# Reading a nanobody interface with a phage XkdN-like protein

The target, a phage XkdN-like protein from Bacillota (possibly a single domain of it): MAKQATLADIIAKRKQGKMDKLQVKSYYSETLDMGIEIRKIPLGQYMDIVENLEEENSINGMNKLIYECCPLFREDAKEAMEVYEVAEPTDLPSAVLEDQLNEMKDIVEIINSFYGIDKIDSEIKN

The starting binder, a 121-residue nanobody: QVQLQESGGGLVQPGGSLRLSCAASGRTLGILLMSWFRQAPGKEREFVAVAYRDGGETFYADSVQGRFTVSRDDAKNTVYLQMNSLKPEDTAVYYCAILVLIGPWLPKAYWGQGTQVTVSA

The predicted pose of the binder on its target:
């Protein structure tokens, strides 16, 4: 599926019978003073990510969801891993967001909203 | 812990119909969505249909739109997939999957073991 974001996603979904349209939302991070793009991933991929989540490993679960749904953390991940001194690319979101759990939770709630889960207004959250 | 059990698969001729069921048991504290996926041999698992809680929206893959109907009985924590006008291309193992929240913001998914559907002339 490594194609241009919109066209490649559309082609892959048609070839695989997937129906979800590509969806994008944005979260303003006070920590970073910038907007973070949040993209919907296919439902099956989302469910695979959250299959093994437990309350005691919730930070790891948030990290993985944010990493997969937010291109900011995936772009130049190898370079970022060196700068932020993390062993796994999926540790980048918490490191980059300076362990701000409120922002991580806000981003995850936006991610969850793509799948019909009740949500808090995702446009601005402080 | 939640367990999922699919049933209703089998062998059917093209143009025929089958109804799949998937019952969730165990601690099912508010199932947000129930869905069906399928996987043919040698192919990637693909989305088929999803039903959101209590009269919520349903969505379908293009390849099954108009032929398949997903529904749920929340009193029984069960999702159904009515499959009409079946084609050989619908041959696959069908899996149900559900999504719950295990914390205020933490989702968790469960997958069933699968049931075989074979459409053969």
């Amino acid at each position: 599926m490594a194609k241009q974001a919109t066209l490649a996603d559309i082609i892959a979904k048609r070839k695989q019978g997937k129906m979800d349209k590509l969806q994008v939302k944005s979260y303003y991070s006070e920590t970073l003073d910038m907007g973070i793009e949040i993209r919907k991933i296919p439902l099956g991929q989302y469910m695979d990510i959250v299959e093994n989540l437990e309350e005691e490993n919730s930070i790891n679960g948030m990290n993985k969801l944010i990493y997969e749904c937010c291109p900011l953390f995936r772009e130049d991940a190898k370079e970022a891993m060196e700068v932020y001194e993390v062993a796994e690319p999926t540790d980048l979101p918490s490191a980059v967001l300076e362990d701000q759990l409120n922002e991580m939770k806000d981003i995850v709630e936006i991610i969850n909203s793509f799948y019909g889960i009740d949500k808090i207004d995702s446009e601005i959250k402080n | 812990q939640v367990q999922l059990q699919e049933s209703g698969g089998g062998l059917v001729q093209p143009g025929g119909s089958l109804r799949l069921s998937c019952a969730a048991s165990g601690r099912t504290l508010g199932i947000l969505l129930m869905s069906w996926f399928r996987q043919a041999p040698g192919k990637e698992r693909e989305f088929v249909a999803v039903a959101y809680r209590d009269g919520g929206e349903t969505f379908y893959a293009d390849s099954v739109q108009g032929r398949f109907t997903v529904s749920r009985d929340d009193a029984k924590n069960t999702v159904y997939l009515q499959m009409n006008s079946l084609k050989p291309e619908d041959t696959a193992v069908y899996y149900c999957a559900i999504l719950v929240l295990i914390g205020p913001w933490l989702p968790k998914a469960y997958w069933g073991q699968g049931t075989q559907v074979t459409v053969s002339a």

The site is largely helical. It combines hydrophobic target residues, including L43, Y46, M47, V50 and I117, with an acidic loop spanning E51 to E55. The binder's CDR3 lies across both, while its framework residues F37, F47 and W111 cover target L43 and M47, and its R45 pairs with target D48. Numbering is sequential along each chain, not by an antibody scheme.

All structures and binding effects here are computed from models, not measured. Each candidate adds mutations to the baseline, the best design so far, and is compared with it.

## G30S, W105Y and K108R

Binder G30 has no steady contact. W105 lies against target M62 and K105, and K108 forms a salt bridge with target E54.

This candidate is expected to be a stronger binder and becomes the baseline. The pose shifts: Y105 adds target S58, I59 and L101, and binder L106 gains target V50, G61 and M62. R108 gives up the salt bridge but keeps a hydrogen bond to the target's L53 backbone, while S30 stays clear of the interface. The smaller ring may let CDR3 settle closer, though no mutation is tested alone.

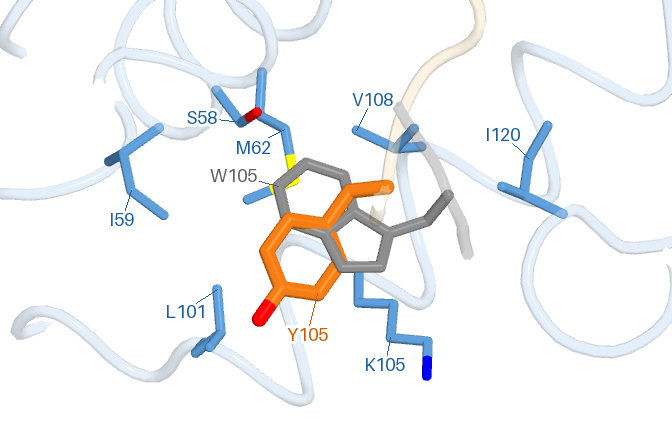
W105Y near target S58, I59, M62 and K105, with the old side chain gray, the new one orange and target residues blue. These views use one predicted model apiece and draw its polar contacts as dashes; the discussion ignores those that don't recur across predictions.

## L99F, L106F and R108W

Binder L99 rests on target Y46 and M47, L106 nestles among target V50, L53, M62 and neighbors, and R108 holds target L53.

Predicted affinity decreases sharply, and the baseline stays. No reliable pose emerges, so contacts cannot explain the loss. Three added aromatics may simply overfill the interface.

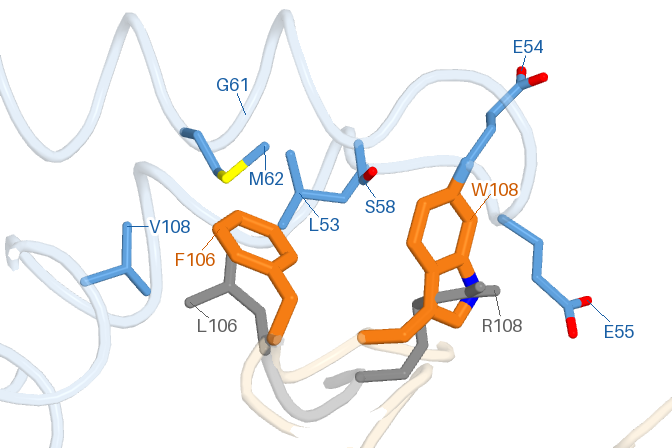
L106F and R108W with target L53, E54, S58 and M62.

## I98K, L101H and A109W

Binder I98 grazes target M47, and L101 touches target I120. A109 sits against target M47, V50 and E51, with a backbone hydrogen bond to V50.

The set is predicted to be strongly deleterious and is dropped. The model cannot place this binder with confidence. Tryptophan could disrupt the close backbone approach at 109, but the other mutations may contribute.

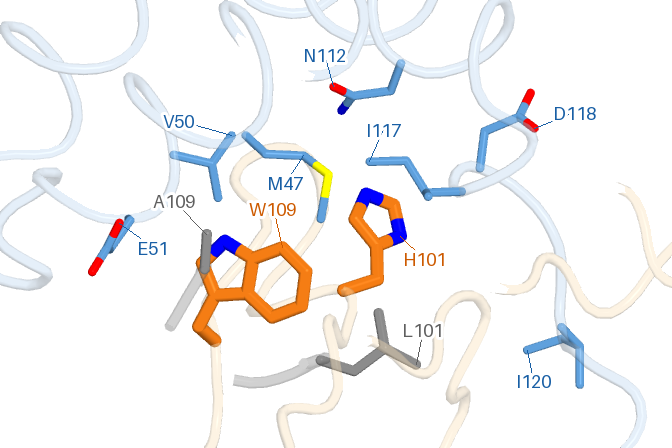
A109W and L101H with target M47, V50, E51 and I120.

## P107F and R108K

Binder P107 contacts target Y46, and R108 bonds to the target's L53 backbone.

The pair scores far below the baseline and is set aside. In a shifted pose, F107 reaches target N112 and I117, and K108 regains the salt bridge to target E54. However, binder Y105 loses target M62, and binder L106 loses target V50 and G61. That lost packing may outweigh the gains.

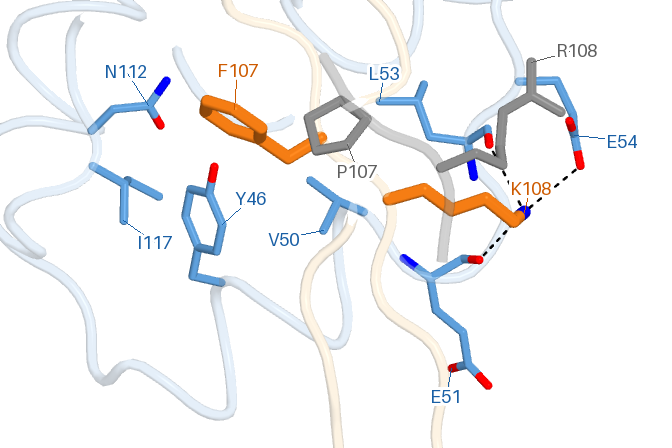
P107F and R108K with target Y46, L53, E54, N112 and I117.

## L32I, L101R and P107Y

Binder L32 touches target I117, L101 touches target I120, and P107 touches target Y46.

Predicted affinity increases, making this the new baseline. The pose moves again, and I32 spans target I117 and I120. Y107 lies against target N112 and I117 and hydrogen-bonds to D121. R101 forms a salt bridge with that same aspartate, despite nearby target K125, and binder R53 pairs with target E123.

Binder L106 loses target V50 and G61 here too, so that loss alone cannot explain the previous result. Polar groups suited to the target's acidic C-terminal stretch may make the difference, although the mutations share the credit.

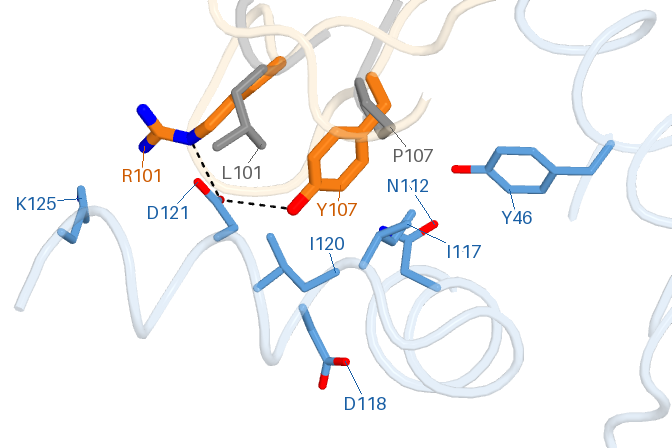
P107Y and L101R with target N112, I117, D121 and K125.

## Y52I, L106I and A109F

Binder Y52 hydrogen-bonds to the target's Y115 backbone and touches I120. L106 contacts target L53 and S58, and A109 still abuts target M47 and V50.

This candidate is expected to be a much weaker binder and is discarded. It has no dependable pose. Crowding at 109 is again plausible, as is the loss of the tyrosine's hydrogen bond.

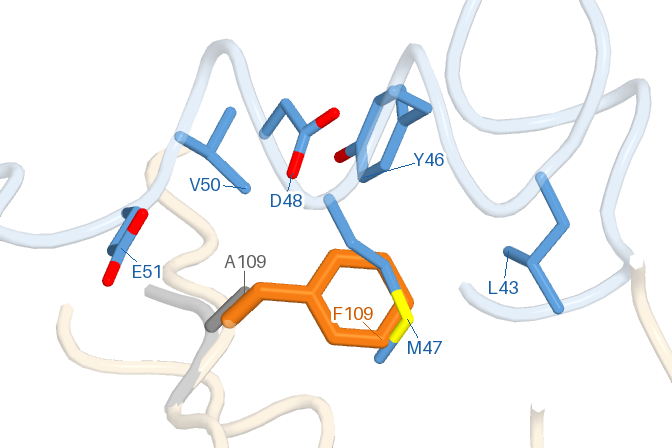
A109F, overlaid on the baseline pose, with target M47, V50 and E51.

## L99M and A109H

Binder L99 fits among target Y46, M47 and I117, while A109 adjoins target M47 and V50.

The baseline stands, as predicted affinity falls steeply. The complex is too uncertain to read. Every larger residue tried at 109 has accompanied this result, suggesting little room there, though always with other mutations present.

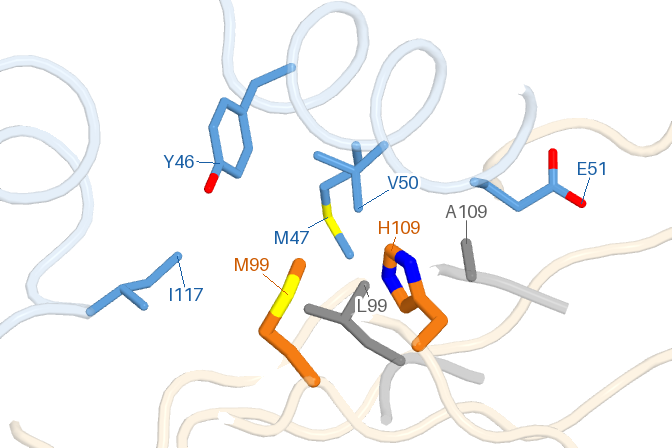
L99M and A109H with target Y46, M47, V50 and I117.

## Y105F and Y107R

Binder Y105 now lies along target K105 and E109, with a backbone hydrogen bond to N112. Y107 contacts target N112, I117 and D121.

These mutations are predicted to be deleterious and are not kept. F105 preserves the tyrosine's contacts, whereas R107 only brushes the target and no longer bonds to D121. Losing the ring at 107 is therefore the likelier cause.

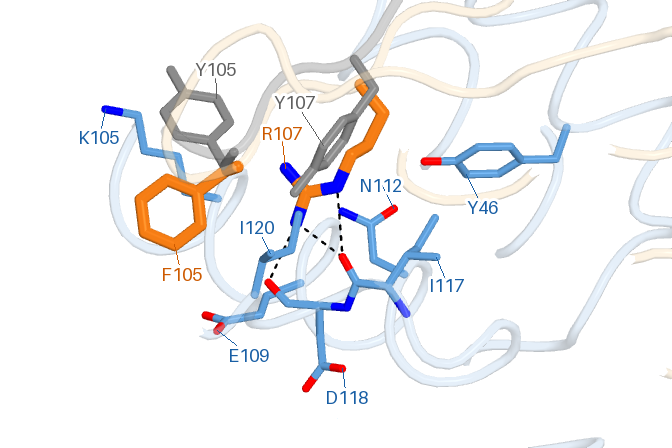
Y107R and Y105F with target K105, E109, N112 and I117.

## S35D, Y105L and R108M

Binder S35 lightly touches target M47, and Y105 lies along target K105 and E109. R108 contacts target N52 and L53 and, in this baseline, forms a salt bridge with E54.

The candidate scores well below the baseline, which is retained. L105 loses the backbone bond to target N112, M108 cannot pair with target E54, and D35 presses against target M47. Placing a charge beside methionine while removing polar bonds is probably costly.

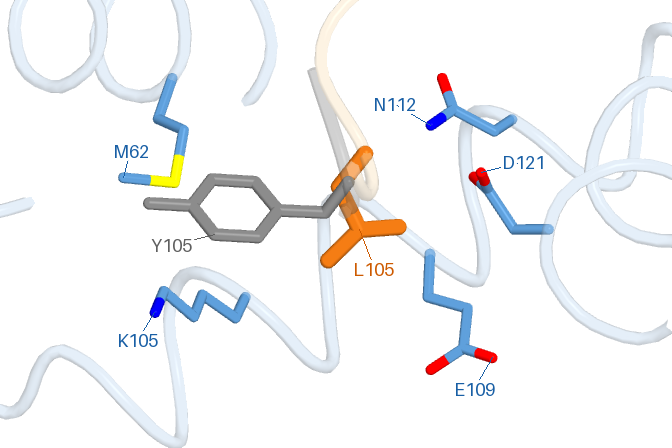
Y105L with target M62, K105, E109 and N112.

## L99F, Y105R and L106K

Binder L99 contacts target Y46, M47 and I117. Y105 touches target K105 and E109, and L106 touches target L53 and S58.

A large drop in affinity is predicted, so the baseline is unchanged. Without a trustworthy pose, the reason is conjecture: phenylalanine may crowd position 99, and lysine is a poor partner for target L53.

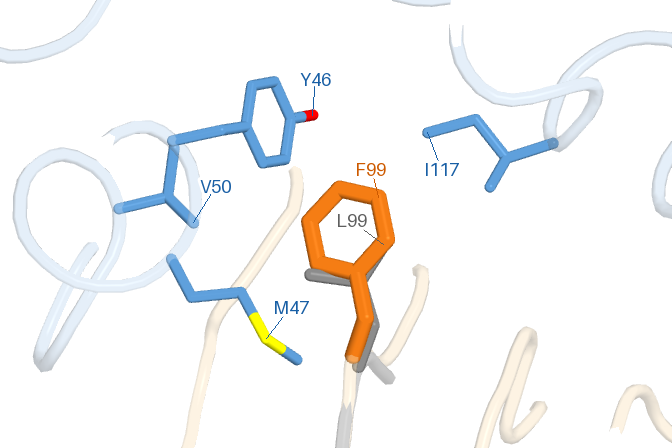
L99F, overlaid on the baseline pose, with target Y46, M47 and I117.

## I32Y, R53Y and L99V

Binder I32 covers target I117 and I120, R53 pairs with target E123, and L99 bridges target Y46, M47 and I117.

The result is expected to bind far more weakly and is rejected. Again no pose is convincing. Phenylalanine, methionine and valine at 99 have all appeared in such candidates, hinting that leucine's shape matters beyond its hydrophobicity.

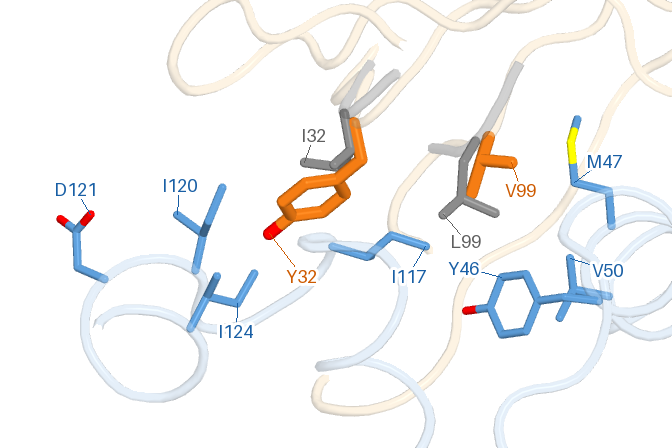
I32Y and L99V with target Y46, M47, I117 and I120.

## I32K and A97V

Binder I32 contacts target I117 and I120, and A97 contacts target M47.

Predicted affinity decreases, and neither mutation is kept. K32 retains only target I117. V97 still touches target M47, but binder F37 loses that methionine and binder L99 loses target I117. Lysine probably suits the isoleucine pair poorly, and valine may push neighboring residues away.

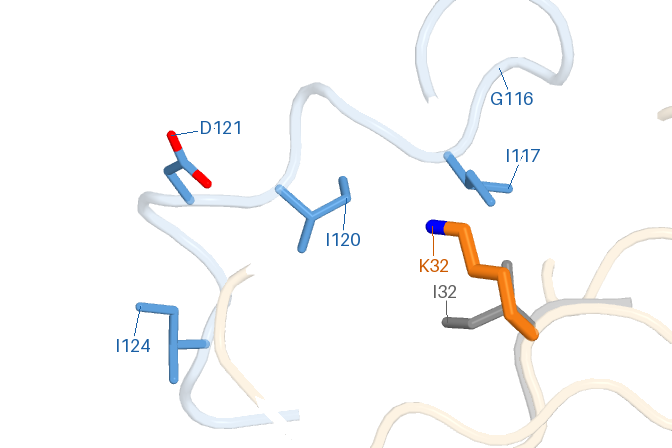
I32K with target I117, I120 and D121.

## R53K and G103S

Binder R53 forms a salt bridge with target E123, while G103 has no lasting contact.

The pair is predicted to be beneficial and is carried forward as the baseline. K53 trades the salt bridge for packing on target I120 and a hydrogen bond to the D121 backbone, and S103 skims target I124. Binder R101 moves from target D121 to I124, and binder Y107 switches its hydrogen bond from D121 to the target's I117 backbone.

Closer packing and backbone bonds may be worth more here than salt bridges, which compete with water. The two mutations' contributions cannot be separated.

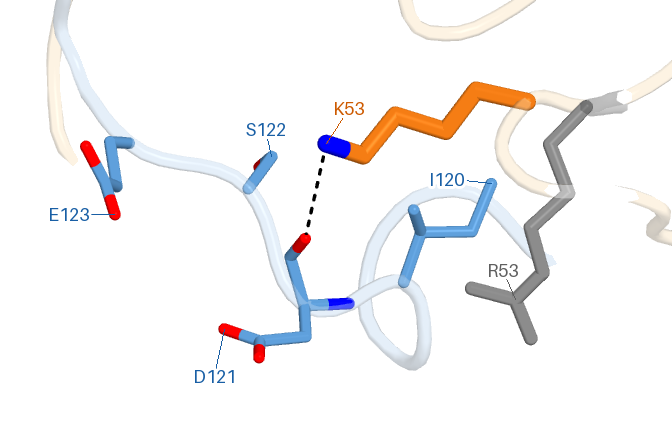
R53K with target I120, D121 and E123.

## I32P, Y52N and Y107P

Binder I32 and Y52 both touch target I120, and Y52 bonds to the target's Y115 backbone. Y107 rests on target N112 and I117, bonding to the latter's backbone.

This candidate scores below the baseline and goes no further. N52 keeps the Y115 bond, but positions 32 and 52 both lose target I120, as does binder K53. P107 contacts target Y46 and I120 but cannot replace the tyrosine's hydrogen bond. Thinner coverage of target I117 and I120 probably contributes.

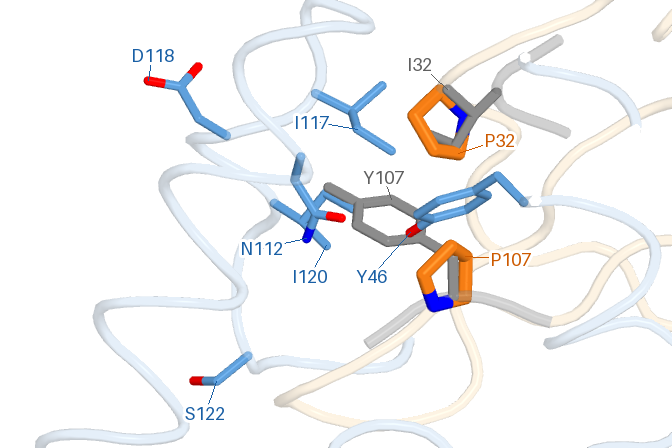
Y107P and I32P with target Y46, N112, I117 and I120.

## S35I, Y52H and L106P

Binder S35 sits at the edge of target M47, Y52 engages target Y115 and I120, and L106 contacts target L53 and S58.

The combination is predicted to be highly deleterious and is not adopted. I35 gains packing on target L43 and M47, but binder A97 loses M47. H52 bonds to the target's G116 backbone and leaves I120, while P106 and binder I102 both lose target L53. The added packing apparently cannot offset these losses.

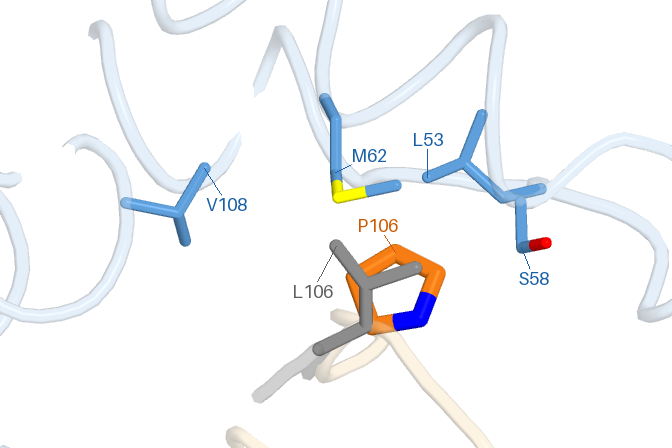
L106P with target L53, S58 and M62.

## What this target wants from a binder

The best design carries G30S, L32I, R53K, L101R, G103S, W105Y, P107Y and K108R. It has a confidently modelled interface and is expected to be a much stronger binder than the start.

Its sequence: QVQLQESGGGLVQPGGSLRLSCAASGRTLSIILMSWFRQAPGKEREFVAVAYKDGGETFYADSVQGRFTVSRDDAKNTVYLQMNSLKPEDTAVYYCAILVRISPYLYRAYWGQGTQVTVSA

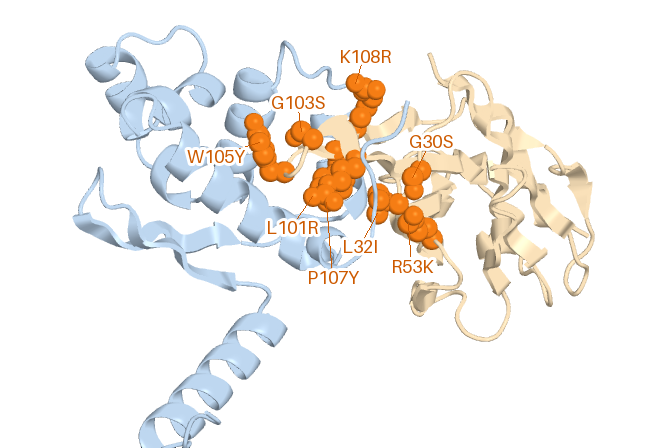
The final complex, with the target pale blue, the binder pale orange and side chains that differ from the start as orange spheres.

Because mutations came in groups, the preferences at each position are inferences. The predictions favor a snug hydrophobic center over target L43, Y46, M47 and V50, built from binder F37, F47, L99 and W111. Small residues suit binder positions 35, 97 and especially 109, whose backbone bonds to the target. The unmutated binder R45 pairs with target D48.

Around target I117 and I120, the models favor binder I32, tyrosines at 52 and 107 that both pack and bond to the backbone, and K53, with R101 reaching target I124. Elsewhere they favor an aromatic such as tyrosine at binder 105, near target M62 and K105, and binder L106 and R108 against target L53.

The changes to avoid, on these predictions, are bulk at 109, replacing the leucines at 99 or 106, removing the ring at 107, and charges at 32 or 35 against hydrophobic residues. Salt bridges appear less dependable than close packing supported by hydrogen bonds to the target's backbone.